Designing an antibody against B174

The target is the bacterial protein B174: MPVGGKWVKVASADELSNCQVMGVEAMGIPVALYSVDGEVFATADMCSHGKARLSDGYLDELEIECPLHQGTFDIRTGAPVKAPCVVPVQSFPARIENSEVLVFIDE

The starting antibody Fv, with heavy chain (HC) and light chain (LC) each numbered sequentially: VH: EVQLQQSGAELARPGASVKLSCKASGYTFTDYFMQWVKQRPGQGLEWIGAIRAEYDRTRYIQNFKGKATLTADKSSSTAYMQLSSLASEDSAVYYCARTPDDDDDDDEEYWGQGTSVTVSS VL: DIVMTQSPASLSMAIGEKVTIRCITSTDVRPKFNWYQQKPGEPPKLLISEKNTLQPGVPSRFSSSGYGTDFVFTIENMLSEDVADYYCLQTKNGLFTFGGGTKLEIK

All structures and binding outcomes here are computed predictions, not measurements.

1. Grafting HC F33D/HC D102Y/LC G94M onto the starting antibody improves its predicted grip. In CDR-H3, HC D102 had no stable contact, whereas tyrosine packs against target A52, D56, P67 and L68 and hydrogen-bonds to D56 and the R53 backbone. LC M94 reaches target P67, while HC D33 gives up the phenylalanine's contact with Q70. The new packing plausibly outweighs the contacts lost, though no mutation is tested alone. This becomes the working design.

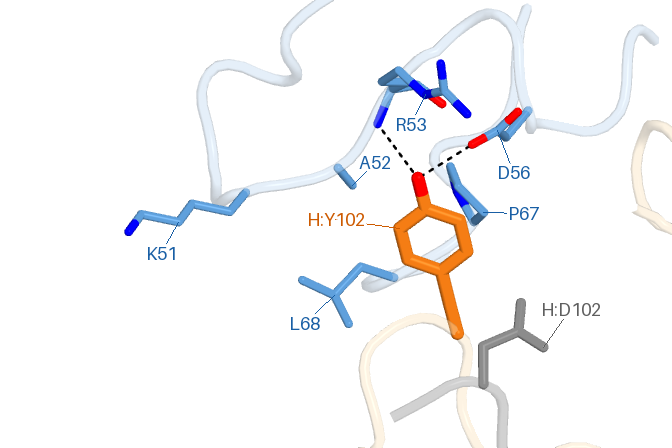
HC D102Y beside target A52, R53, D56, P67 and L68, with the old side chain gray, the new one orange and the target blue. Here and below, any dashes link polar atoms that lie close in one sampled model; the text counts only contacts that most of the models share.

2. Mutant LC R30K is predicted to preserve affinity. This CDR-L1 arginine only grazes target G23, and lysine makes no lasting contact. Swapping one positive side chain for another seems to matter little here, and the working design stays.

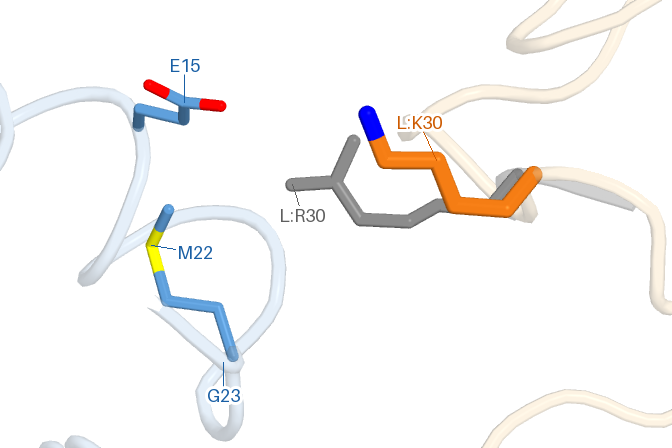
LC R30K with target E15, M22 and G23.

3. Next is HC Y55K. Predicted verdict: a large loss. The CDR-H2 tyrosine rests against target loop residues A83 and P84, and the lysine mutant has no reliable pose. A flexible, charged chain is probably a poor substitute for a ring on this nonpolar patch.

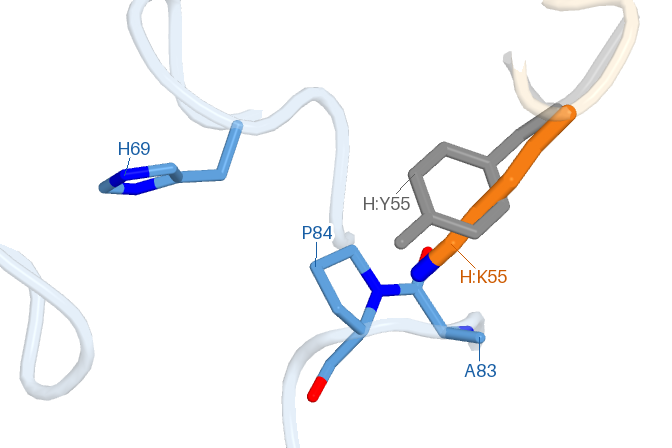
HC Y55K laid onto the earlier pose, near target H69, A83 and P84.

4. Adding HC Y102K/LC K92L/LC N93S should make binding much weaker. No convincing complex emerges. Besides removing the HC Y102 ring, the mutant replaces two CDR-L3 residues that hydrogen-bond to the target backbone, LC K92 at V21 and LC N93 at S55 and G57. Any of these changes could be responsible.

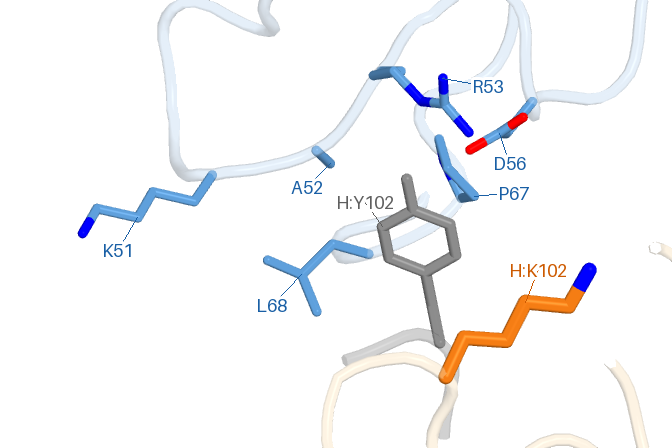
HC Y102K laid onto the earlier pose, near target A52, R53, D56, P67 and L68.

5. So, HC Y55N versus the working design: the mutant is predicted to bind more weakly. Asparagine hydrogen-bonds to target Q70 but abandons A83 and P84. Nearby contacts shift too, with HC R57 losing the target A83 backbone and taking over the E65 salt bridge from HC R59. As with lysine, the missing aromatic packing is the likely cost.

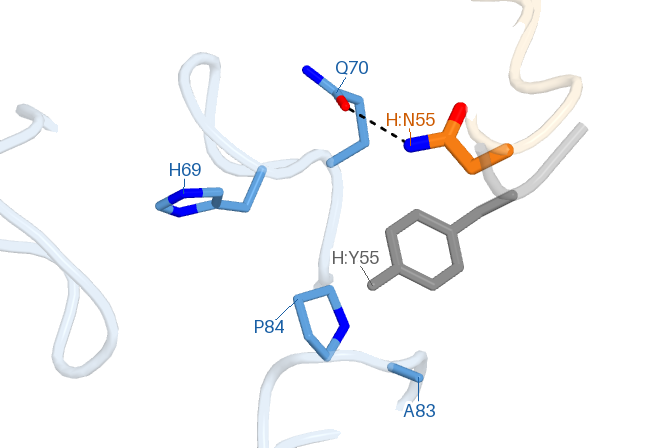
HC Y55N with target H69, Q70, A83 and P84.

6. Grafting HC Y102R/LC K92W/LC N93H onto the working design greatly loosens its predicted grip. These are the positions changed in mutant 4, and again there is no trustworthy pose. Arginine cannot copy tyrosine's shape, and tryptophan lacks the lysine amine suited to binding target backbone, but their effects cannot be separated.

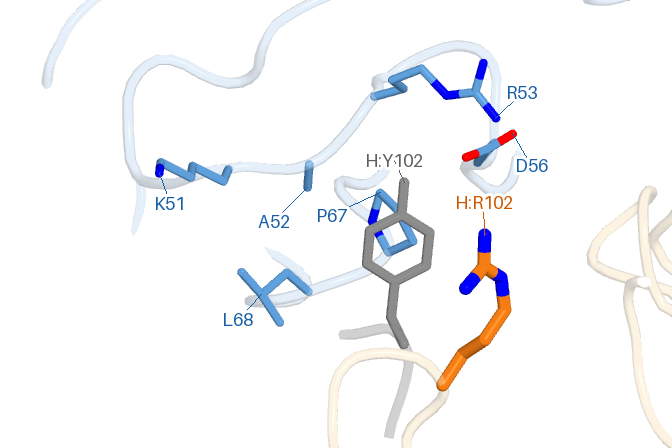
HC Y102R laid onto the earlier pose, near target A52, R53, D56, P67 and L68.

7. Mutant HC R52E/HC D103N/LC D28R is predicted to lower affinity sharply. Originally, HC R52 packs against and hydrogen-bonds to target Q70, HC D103 brushes L68, and LC D28 sits near the like-charged E15. Reversing that last charge looks helpful on paper, but the mutant's pose is too uncertain to reveal what goes wrong.

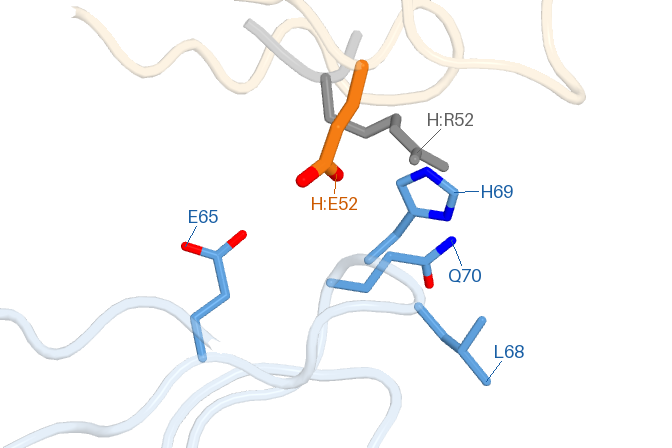
HC R52E with target E65, L68, H69 and Q70.

8. Now HC R57G/LC N93W. Predicted verdict: a large loss. The tryptophan packs against target C19, V21 and D56 and makes hydrogen bonds to the backbone there. Glycine, however, forfeits the arginine's bonds to the target Q70 and A83 backbones and its packing against K82, while HC Y55 slips off A83. The CDR-H2 losses may outweigh the new contacts, though the tryptophan could also hurt.

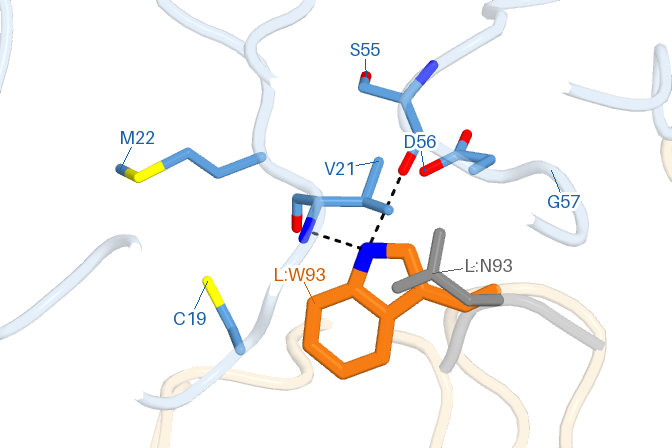
LC N93W with target C19, V21, S55, D56 and G57.

9. Adding LC K32H/LC K92Y/LC M94Y should weaken binding considerably. LC K32 lightly touches target D56, LC K92 bonds to the V21 backbone, and LC M94 packs against P67. With rings replacing all three flexible chains, no dependable pose remains, perhaps through crowding or lost positive charge.

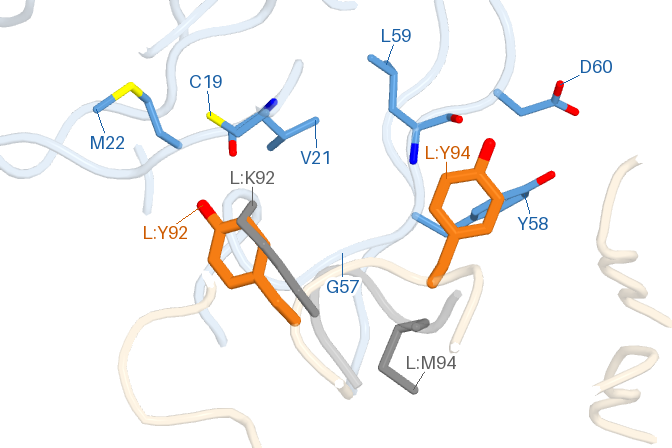
LC M94Y/LC K92Y laid onto the earlier pose, near target C19, V21, G57 and Y58.

10. HC R52S/HC R59L versus the working design: the mutant is expected to bind far more weakly. The arginines held target Q70, Y58 and E65. The antibody now docks differently, with serine against target L68 and leucine against P67. Losing both long, charged side chains apparently destabilizes the original arrangement.

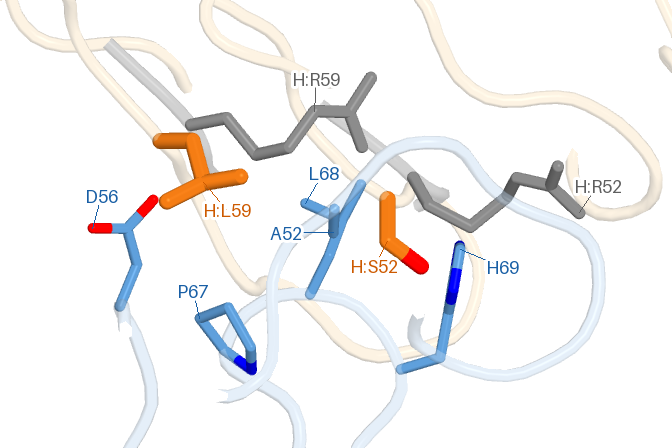
HC R59L/HC R52S near target P67, L68 and H69, with the old binder laid onto the new pose.

11. Grafting HC R59Q/HC Y102W/HC D103E onto the working design severely weakens its modelled grip. Glutamine cannot form the salt bridge to target E65, and tryptophan, though aromatic, is bulkier than tyrosine and lacks its hydroxyl. HC D103 had little contact to lose. Without a credible pose, these remain possible explanations only.

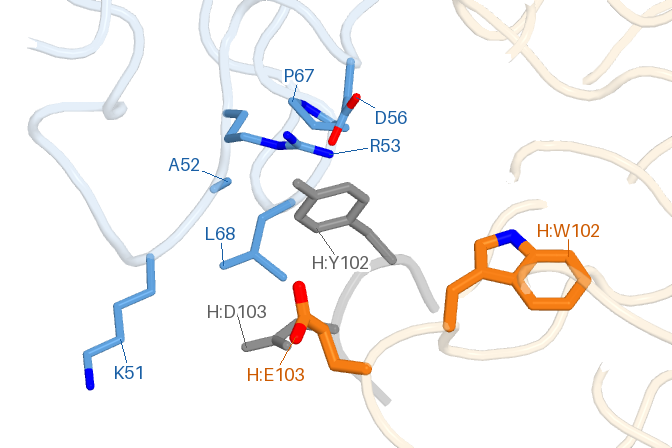
HC Y102W/HC D103E laid onto the earlier pose, near target A52, D56, P67 and L68.

12. Mutant HC R59D is predicted to lower affinity steeply. This single change leaves no reliable pose. Arginine lies against target Y58 and pairs with E65, both on strands, whereas aspartate is short and would repel the glutamate. A long, positive side chain seems preferred, consistent with the leucine and glutamine mutants.

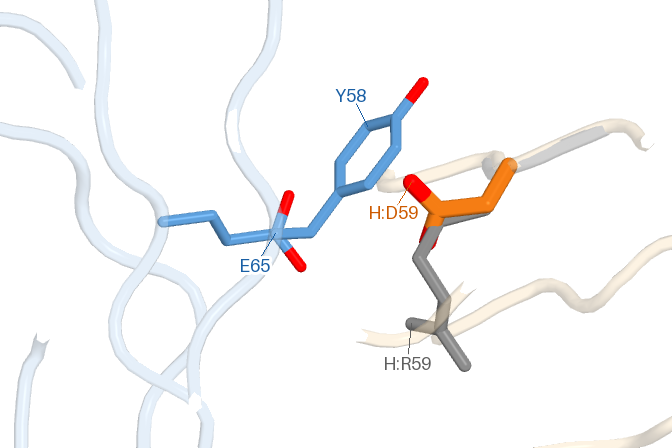
HC R59D laid onto the earlier pose, near target Y58 and E65.

13. Next, HC Y102N/HC D103I/LC K92S. Predicted verdict: a heavy loss. The complex cannot be placed with confidence. Asparagine is probably too small to cover tyrosine's patch, and serine too short to reach the target V21 backbone, although the isoleucine may contribute too.

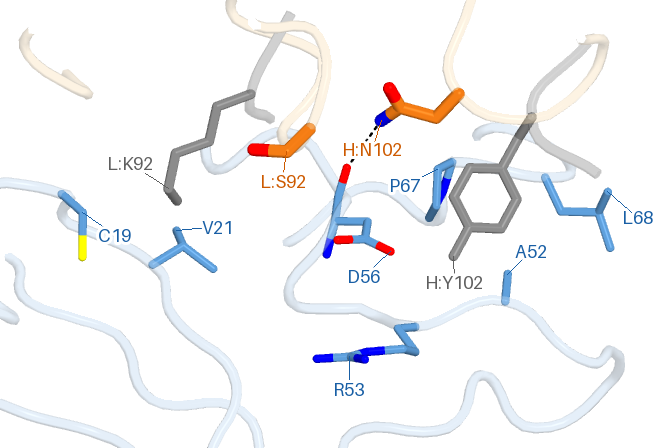
HC Y102N/LC K92S with target C19, V21, D56, P67 and L68.

14. Adding HC R57K/HC Y102E/LC K32I should make binding far weaker. Lysine keeps the bond to the target Q70 backbone but loses A83 and K82. Glutamate merely skims target P67 and L68, leaving tyrosine's other contacts unmade, and isoleucine loses touch with D56. Thinner contact from both HC loops probably explains the drop.

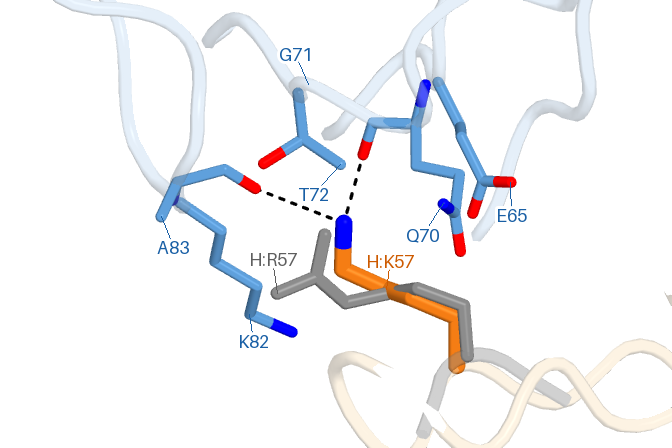
HC R57K with target E65, Q70, K82 and A83.

15. So, LC F96S versus the working design: the mutant is predicted to bind tighter. Neither side chain at this CDR-L3 position holds the target. LC M94 gains packing against target Y58, while the hydrogen bond from HC R52 to Q70 and the salt bridge from HC R59 to E65 disappear. The contacts do not clearly explain the gain, which may reflect the loop settling differently. This becomes the working design.

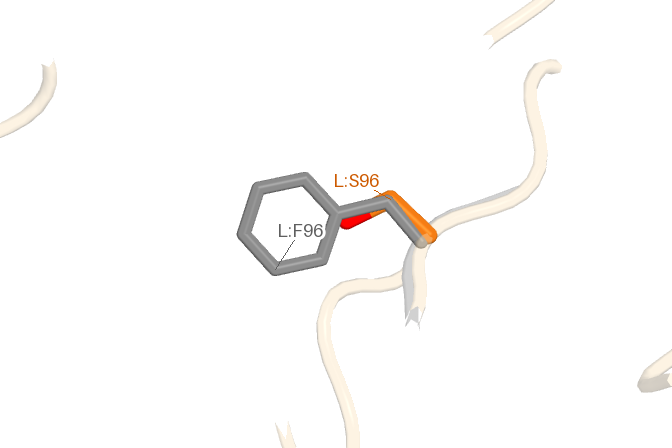
LC F96S, with no target residue close enough to draw.

16. Grafting HC R52D/LC P31E onto the working design improves its predicted grip. Aspartate trades packing against target Q70 for a hydrogen bond to H69, despite sitting near the like-charged E65. HC R57 now pairs with target E65, perhaps easing that repulsion. LC E31 makes no stable contact, but its neighbor LC R30 gains a salt bridge to target D56 while nearing the positive R53. Neither mutation can be credited alone, and both are kept.

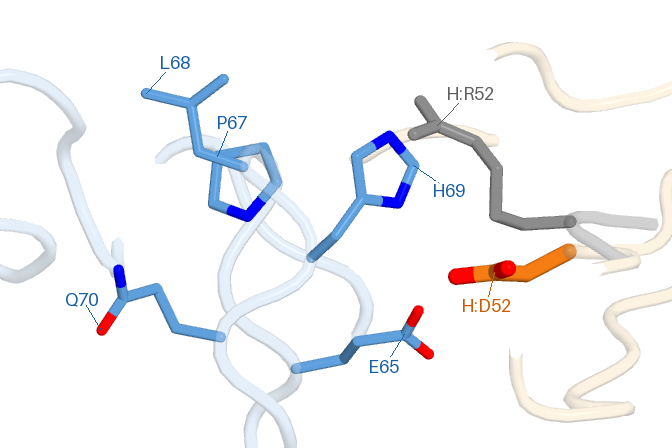
HC R52D with target E65, P67, L68, H69 and Q70.

The best design overall carries HC F33D/R52D/D102Y and LC P31E/G94M/F96S. It has a confidently modelled interface and is predicted to bind far better than the start.

Its sequence is: VH: EVQLQQSGAELARPGASVKLSCKASGYTFTDYDMQWVKQRPGQGLEWIGAIDAEYDRTRYIQNFKGKATLTADKSSSTAYMQLSSLASEDSAVYYCARTPDYDDDDDEEYWGQGTSVTVSS VL: DIVMTQSPASLSMAIGEKVTIRCITSTDVREKFNWYQQKPGEPPKLLISEKNTLQPGVPSRFSSSGYGTDFVFTIENMLSEDVADYYCLQTKNMLSTFGGGTKLEIK

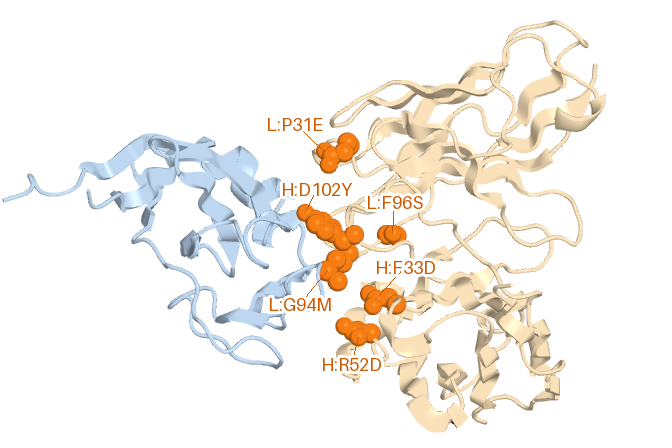
The final complex, with the target pale blue, the binder pale orange and the mutated side chains as orange spheres.

For B174, the predictions favor tyrosine at HC 55 against target A83 and P84, and tyrosine at HC 102, combining packing on A52, P67 and L68 with hydrogen bonds to D56 and the R53 backbone. They favor arginine at HC 57, reaching target E65 and the A83 backbone, and at HC 59, lying against Y58. A short acid is accommodated at HC 52, beside target H69, at least in the final combination.

On the other chain, they favor hydrogen-bond donors for the target backbone, with LC K92 at C19 and V21 and LC N93 at S55 and G57. Flexible, nonpolar LC M94 covers target G57, Y58 and P67, with a small serine nearby at LC 96, while positive LC R30 and K32 pair with target D56.

The clearest things to avoid are lysine or asparagine at HC 55 and aspartate at HC 59. Replacing HC R57, HC Y102, LC K92 or LC N93 also looks risky, though that evidence comes only from combined mutations.